The target was a STAS/SEC14 domain-containing protein from Verrucomicrobiota.

Target sequence: MPYRISWKPHYVIFQYYGCVTSEDIIESNKQVYGDPRFDDLRWELVNFDQTESVAFRPQDIRLIAFMDKAAAHSNPHITIAFVGKTEVLDEAVKAYDSAGAHPSWQTVHFDSEDEAIKYITQS

Starting nanobody, with residues numbered sequentially: QLQLVESGGGLVQAGGSLRLSCTASGSVEAAGWFRQGPGKEREFVAYINLSVGYTYYADSVKGRFTISRDNAKNTLYLQMNSLKSEDTAVYYCAASADDYSPEYVWGKGTRVTVSS

Backbone model:
């Protein structure tokens, strides 16, 4: 399985493995956005520590942004915590931010999942 | 300011068809349809990028629904075939003037009821 979703009381963890495609992002986001717990969510922890590469086309990024703008309309309070140290992470995050995600959703970067969880749970 | 008007909703028997329309008052680069059933969360239905014609559908509607456009009328369509009772929902059109705009405009919705 190229990804794993783990629900916590007020955050959700997206763990991605290997070569991550736009379809992986779309399917994992659909699983979370369709869940009743989404309305109370405040953090998404997006972990790319075990991601080797991303395979996104420009039209795929636009579709992902379109879906995220609708999700942000429903829940404008989310902060996205990105985890990872690779150049792949920097390029993926820059592309996502450039696609015009909803202004209310902020992004924060961490070197490790433990650091992100500590930050999220000590708020 | 961009405005969207949906139409075409109604009552239809299971297995039947409806075509929804979404007319825009100005230019649209990306648009789609969402729906909200009774007591359910909003869900994505279909998307079209009007610059390149790329389309994408939710799995629950693939092969049954088709999104299309008429540029001359500035109108988007959702053709819904082989309707099921679980397709009963208020259907909303959403659009942006360009792919990178952070603001989306939403219509007020059109109700579709599928009777068994």
């Amino acid at each position: 399985m190229p990804y794993r979703i783990s629900w916590k009381p007020h955050y959700v963890i997206f763990q991605y493995y290997g070569c991550v495609t736009s379809e992986d992002i779309i399917e994992s986001n659909k699983q979370v956005y369709g869940d009743p717990r989404f309305d109370d969510l405040r953090w998404e922890l997006v972990n790319f520590d075990q991601t080797e590469s991303v395979a996104f086309r420009p039209q795929d990024i636009r579709l992902i942004a379109f879906m995220d703008k609708a999700a942000a309309h429903s829940n404008p309070h989310i902060t996205i915590a990105f985890v990872g140290k690779t150049e792949v992470l920097d390029e993926a995050v820059k592309a996502y931010d450039s696609a015009g995600a909803h202004p209310s959703w902020q992004t924060v970067h961490f070197d490790s999942e433990d650091e992100a969880i500590k930050y999220i749970t000590q708020s | 300011q961009l405005q969207l008007v949906e139409s075409g909703g109604g009552l239809v028997q299971a297995g039947g068809s409806l075509r929804l329309s979404c007319t825009a008052s100005g230019s649209v680069e990306a648009a789609g349809w969402f729906r909200q059933g009774p007591g359910k969360e909003r869900e994505f239905v279909a998307y079209i990028n009007l610059s390149v014609g790329y389309t994408y559908y939710a799995d629950s509607v693939k092969g049954r629904f088709t999104i299309s456009r008429d540029n001359a009328k500035n109108t988007l369509y959702l053709q819904m075939n082989s309707l099921k009772s679980e397709d009963t929902a208020v259907y909303y059109c959403a659009a942006s003037a360009d792919d990178y705009s952070p603001e989306y405009v939403w219509g007020k919705g059109t109700r579709v009821t599928v009777s068994s």

All structures and binding effects described here were predicted by computation, not measured.

The first design, Gly32Ala + Tyr47Arg, was predicted to bind worse than the starting nanobody, which remained the baseline. Tyr47 had rested against the target's Leu63 and Phe66, while Gly32 only grazed Phe66. No reliable pose emerged, but charged arginine was probably a poor match for that hydrophobic helix face.

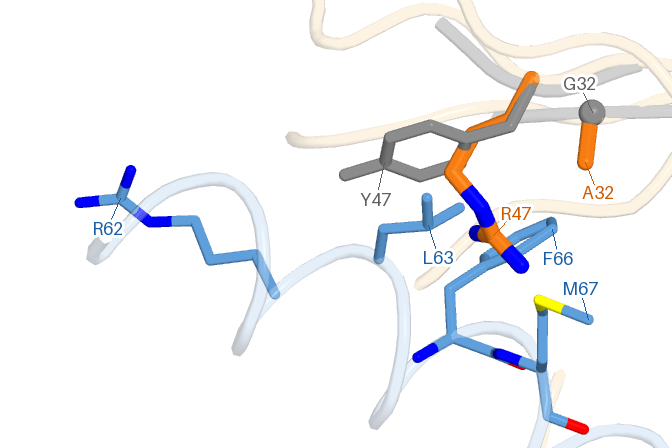
Gly32Ala + Tyr47Arg on the baseline pose, with old side chains in gray, new ones in orange and target Arg62, Leu63, Phe66 and Met67 in blue. Here and below, any dashes link polar atoms that lie close in one sampled model; some don't hold up in repeat predictions, and the text doesn't count them.

Tyr47Trp was also expected to hurt binding. It kept an aromatic ring where tyrosine had met target Leu63 and Phe66, yet the complex could not be modelled with confidence. The larger indole may not have fitted.

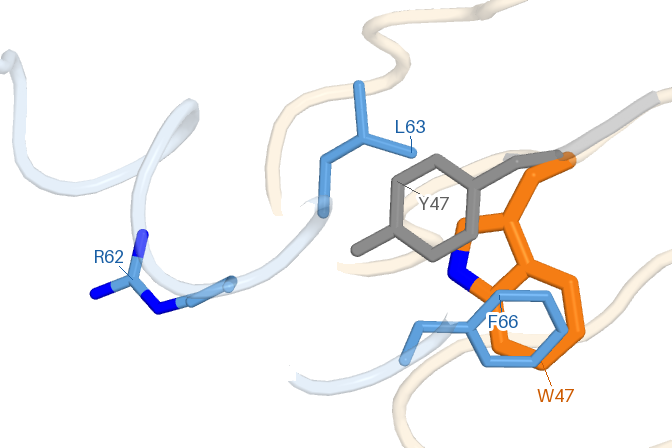
Tyr47Trp overlaid on the baseline pose, beside target Arg62, Leu63 and Phe66.

Tyr47Arg + Tyr104Glu was predicted to be deleterious. It removed the ring lying on target Leu63 and Phe66, along with another that had touched Phe66 and Lys69. Glutamate could in principle pair with that lysine, but with the pose uncertain, lost hydrophobic packing was only a plausible explanation.

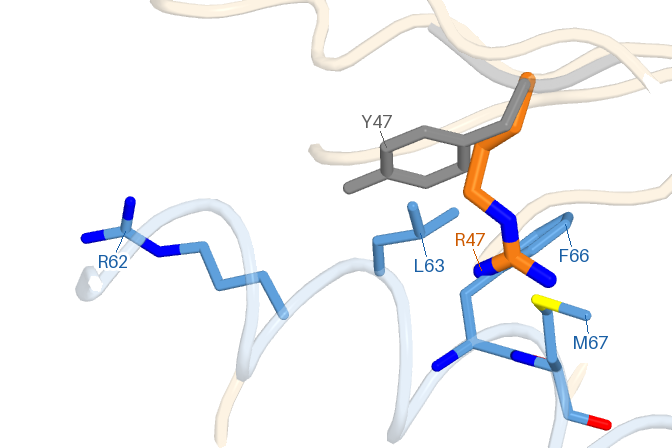
Tyr47Arg placed on the baseline pose, with target Arg62, Leu63, Phe66 and Met67.

With Gly32Val, the nanobody was predicted to bind worse. Glycine had just brushed target Phe66, so a branched side chain may have crowded that ring or the nanobody's own residues. There was no dependable structure to settle which.

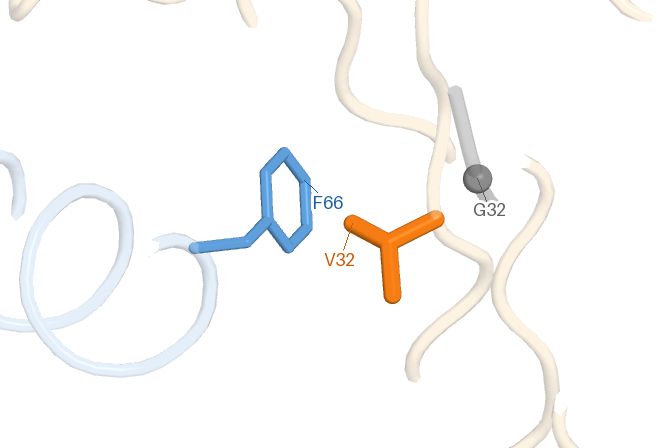
Gly32Val next to target Phe66.

Tyr56Phe + Tyr100Arg was predicted to be damaging. Tyr56 had lain against target Ile26 and Leu63, whereas Tyr100 had no consistent partner. The missing hydroxyl or the added charge could have been responsible, and the unresolved pose left the question open.

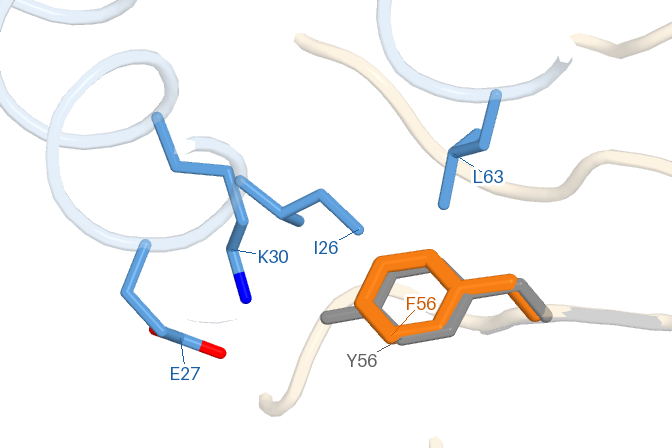
Tyr56Phe among target Ile26, Glu27, Lys30 and Leu63.

The single change Tyr56Arg was expected to hurt. Its new contacts were unclear, but a flexible, charged side chain would probably cover target Ile26 and Leu63 less well than the flat ring had.

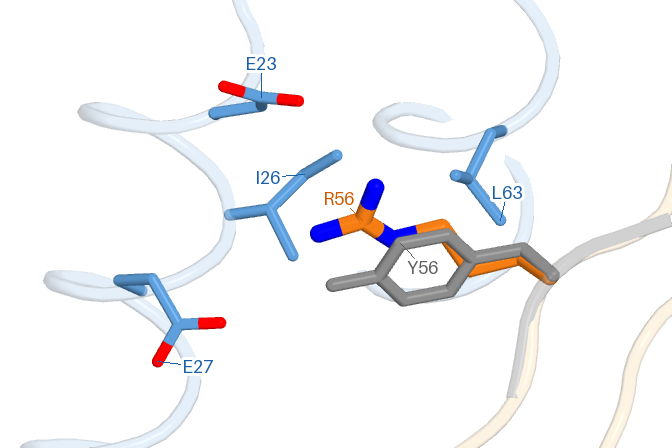
Tyr56Arg superimposed on the baseline pose, near target Glu23, Ile26, Glu27 and Leu63.

Tyr54Asn was likewise predicted to bind worse. Tyr54 had been another ring touching target Leu63. The design had no trustworthy pose, but asparagine was perhaps too short and polar to take over that packing.

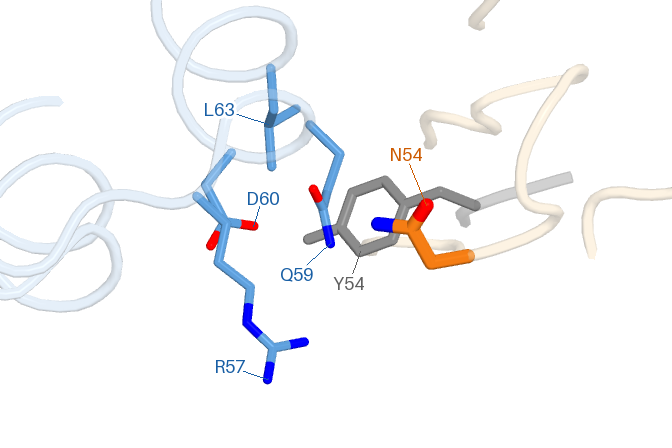
Tyr54Asn with target Arg57, Gln59, Asp60 and Leu63.

The pair Ala31Ile + Pro102Gln was predicted to be deleterious. Ala31 had only skimmed target Phe66, and Pro102 had made similarly faint contact with target Lys69, Gly100 and Ala101. Those contacts did not explain the result, and no new ones could be assigned.

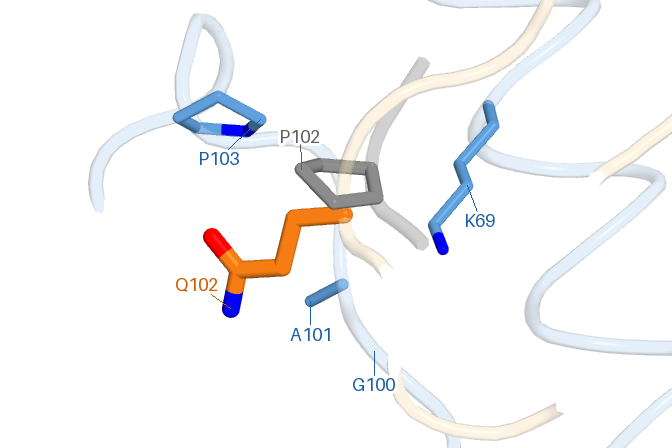
Pro102Gln near target Lys69, Gly100, Ala101 and Pro103.

Tyr47Met + Tyr54Ser was expected to hurt binding. Both tyrosines had leaned on target Leu63, with Tyr47 also reaching Phe66. Although the new arrangement was uncertain, flexible methionine and small serine probably offered this patch less surface.

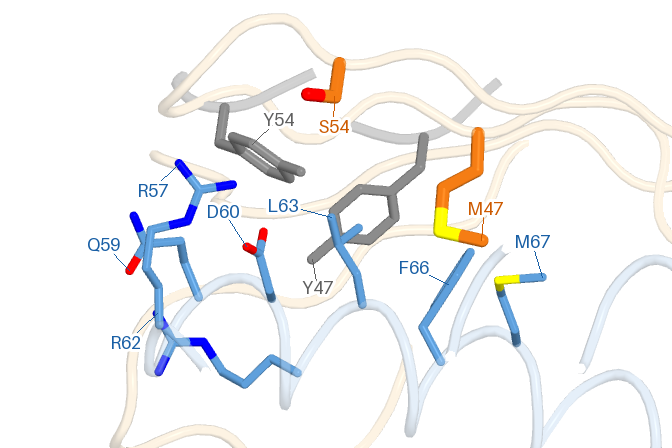
Tyr47Met + Tyr54Ser facing target Arg57, Gln59, Asp60, Arg62, Leu63, Phe66 and Met67.

Tyr47Met + Asp99Glu was predicted to be damaging too. Besides losing the ring on target Leu63 and Phe66, it lengthened the side chain that had formed a salt bridge with target Arg62. Without a firm pose, neither change could be singled out.

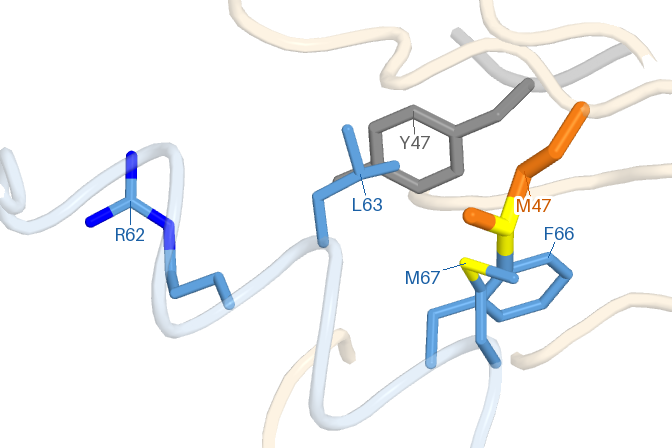
Tyr47Met beside target Arg62, Leu63, Phe66 and Met67.

Val52Asp + Ser96Asp was predicted to bind far better and became the baseline. Neither original residue had touched the target consistently. Asp96 now lay against target Lys69 and formed a salt bridge with it, while Asp52 only grazed target Gln59. The charge pair was the likelier contributor, though neither change was tested alone.

The pose also shifted. The nanobody's Ala30 met target Phe66, its Tyr54 hydrogen-bonded to target Asp60, and its Tyr104 reached target Ala70, while its Phe44 lost contact with Phe66.

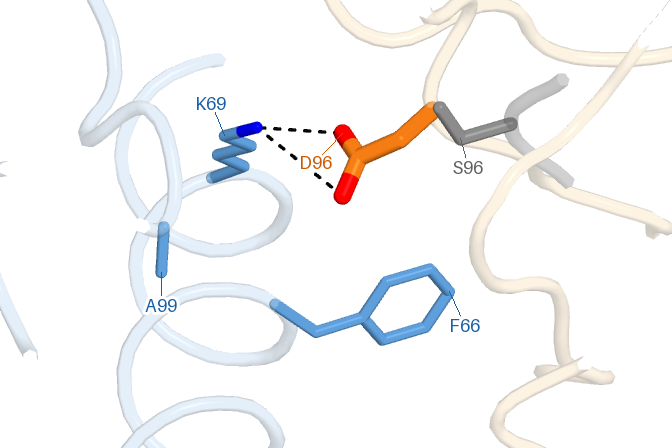
Ser96Asp with target Phe66, Lys69 and Ala99.

Against this new baseline, Tyr54His + Tyr56Leu was predicted to be strongly deleterious. Tyr54 had touched target Gln59 and hydrogen-bonded to Asp60, while Tyr56 had covered target Ile26 and Leu63. The shorter replacements could not be placed reliably and may have fallen short of those partners.

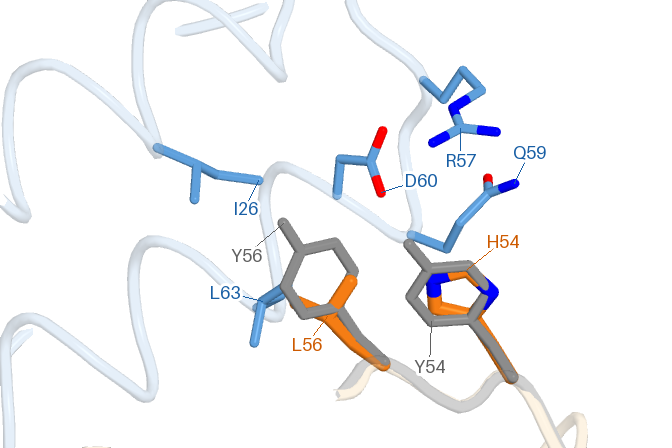
Tyr54His + Tyr56Leu laid on the baseline pose, with target Ile26, Arg57, Gln59, Asp60 and Leu63.

Tyr56Leu alone was expected to hurt badly. Leucine is a reasonable chemical match for target Ile26 and Leu63, the tyrosine's neighbours, yet no convincing complex resulted. Hydrophobicity alone was apparently not enough here.

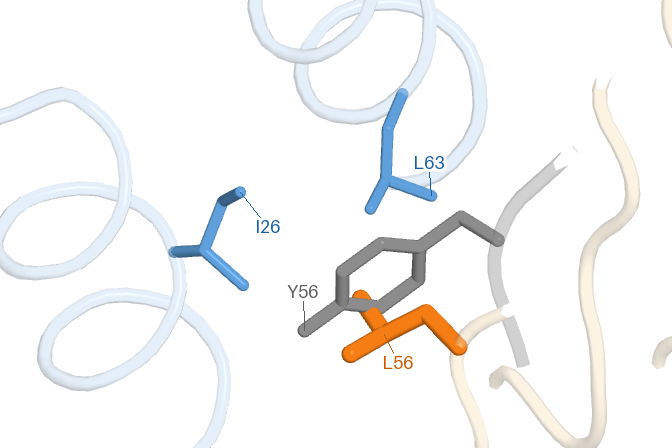
Tyr56Leu beside target Ile26 and Leu63.

With Tyr56Met, the design was again predicted to bind far worse. Methionine offered more reach than leucine toward target Ile26 and Leu63, but the pose was still unsettled. This suggested a need for tyrosine's flat ring, its hydroxyl or both.

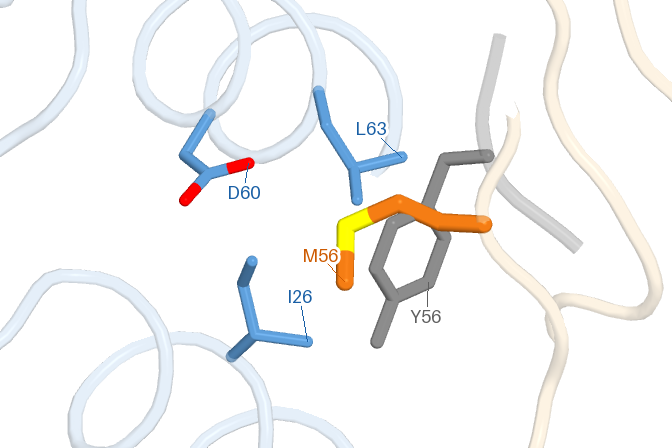
Tyr56Met near target Ile26, Asp60 and Leu63.

Tyr47Gln was predicted to be highly damaging. It substituted a polar amide for the ring that had covered target Leu63 and Phe66. Poorer hydrophobic packing was a likely cause, although the new contacts could not be determined.

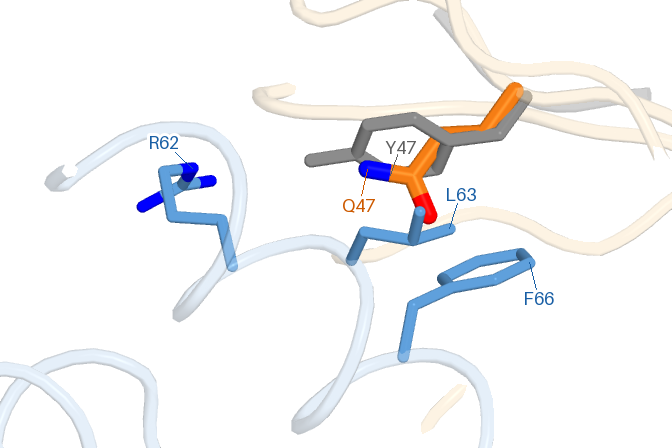
Tyr47Gln alongside target Arg62, Leu63 and Phe66.

Tyr104Leu was predicted to be strongly beneficial and joined the two aspartates in the baseline. Leucine kept the tyrosine's packing against target Phe66, Lys69 and Ala70 but gave up a hydrogen bond to the Phe66 backbone. Elsewhere, the nanobody gained hydrogen bonds from its Tyr56 to target Glu27 and from its Ser101 backbone to target Lys69. The smaller side chain may have let the surfaces settle together more snugly.

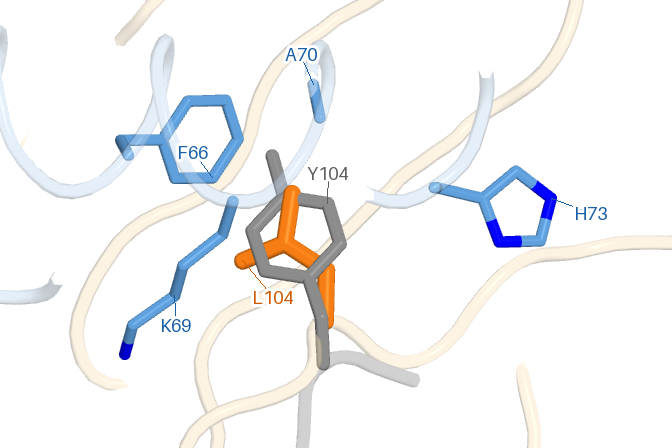
Tyr104Leu with target Phe66, Lys69, Ala70 and His73.

Tyr47Val + Tyr56Trp was predicted to bind much worse than that baseline. Val47 still touched target Leu63 and Phe66 and added Met67. Trp56, however, merely rested on target Lys30, whereas tyrosine had covered Ile26 and Leu63 and hydrogen-bonded to Glu27 and Lys30.

The nanobody's Tyr54 also lost its hold on target Gln59 and Asp60, and its Lys62 approached the like-charged target Lys30. These costs apparently outweighed a new hydrogen bond from its Asn49 to the target's Gln59 backbone and relief of the repulsion between its Asp59 and target Glu27. Neither change could be blamed alone.

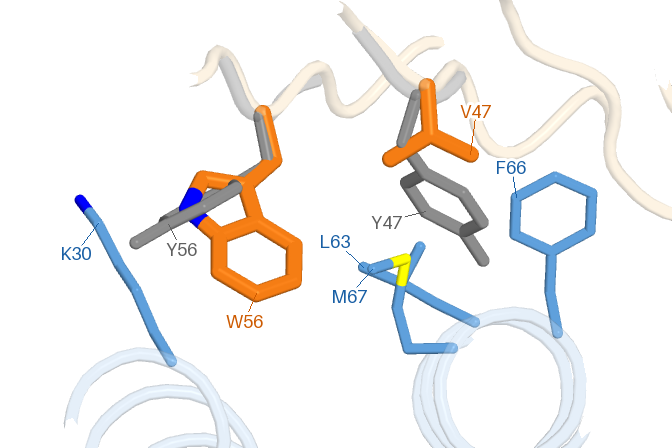
Tyr47Val + Tyr56Trp with the previous binder overlaid on the new pose, near target Lys30, Leu63, Phe66 and Met67.

The best design overall carried Val52Asp + Ser96Asp + Tyr104Leu and was predicted to bind far better than the starting nanobody.

Its sequence was: QLQLVESGGGLVQAGGSLRLSCTASGSVEAAGWFRQGPGKEREFVAYINLSDGYTYYADSVKGRFTISRDNAKNTLYLQMNSLKSEDTAVYYCAADADDYSPELVWGKGTRVTVSS

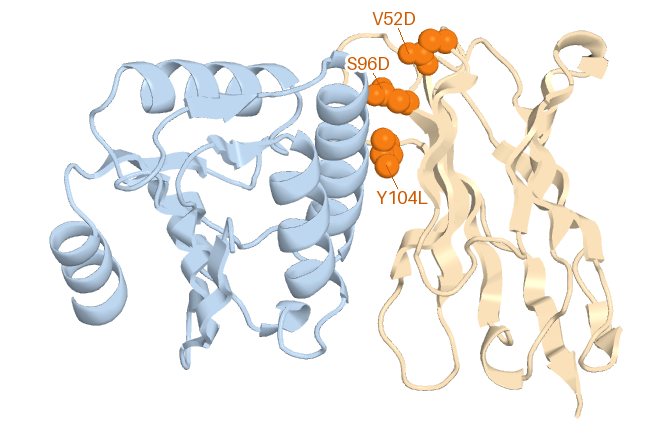
The whole final complex, with the target in pale blue, the nanobody in pale orange and the Val52Asp + Ser96Asp + Tyr104Leu side chains as orange spheres.

The predictions favored a binder that covered the target's hydrophobic helix face at Leu63, Phe66, Met67 and Ala70 while pairing with the polar residues around it. The nanobody's Phe34, Phe44, Tyr47, Leu104 and Trp106 supplied much of the packing, with leucine preferred to tyrosine at 104. Its Tyr54 and Tyr56 did both jobs, sharing target Leu63 while the former hydrogen-bonded to target Asp60 and the latter to target Glu27 and Lys30. An aspartate at nanobody position 96, introduced together with Asp52, complemented target Lys69.

The predictions argued against a branched side chain at nanobody position 32 and against replacing the tyrosines at 47, 54 and 56. Every design that altered one of those rings was expected to bind worse, whether the substitute was charged, polar, aliphatic or another aromatic, although several substitutes were tried only alongside a second change.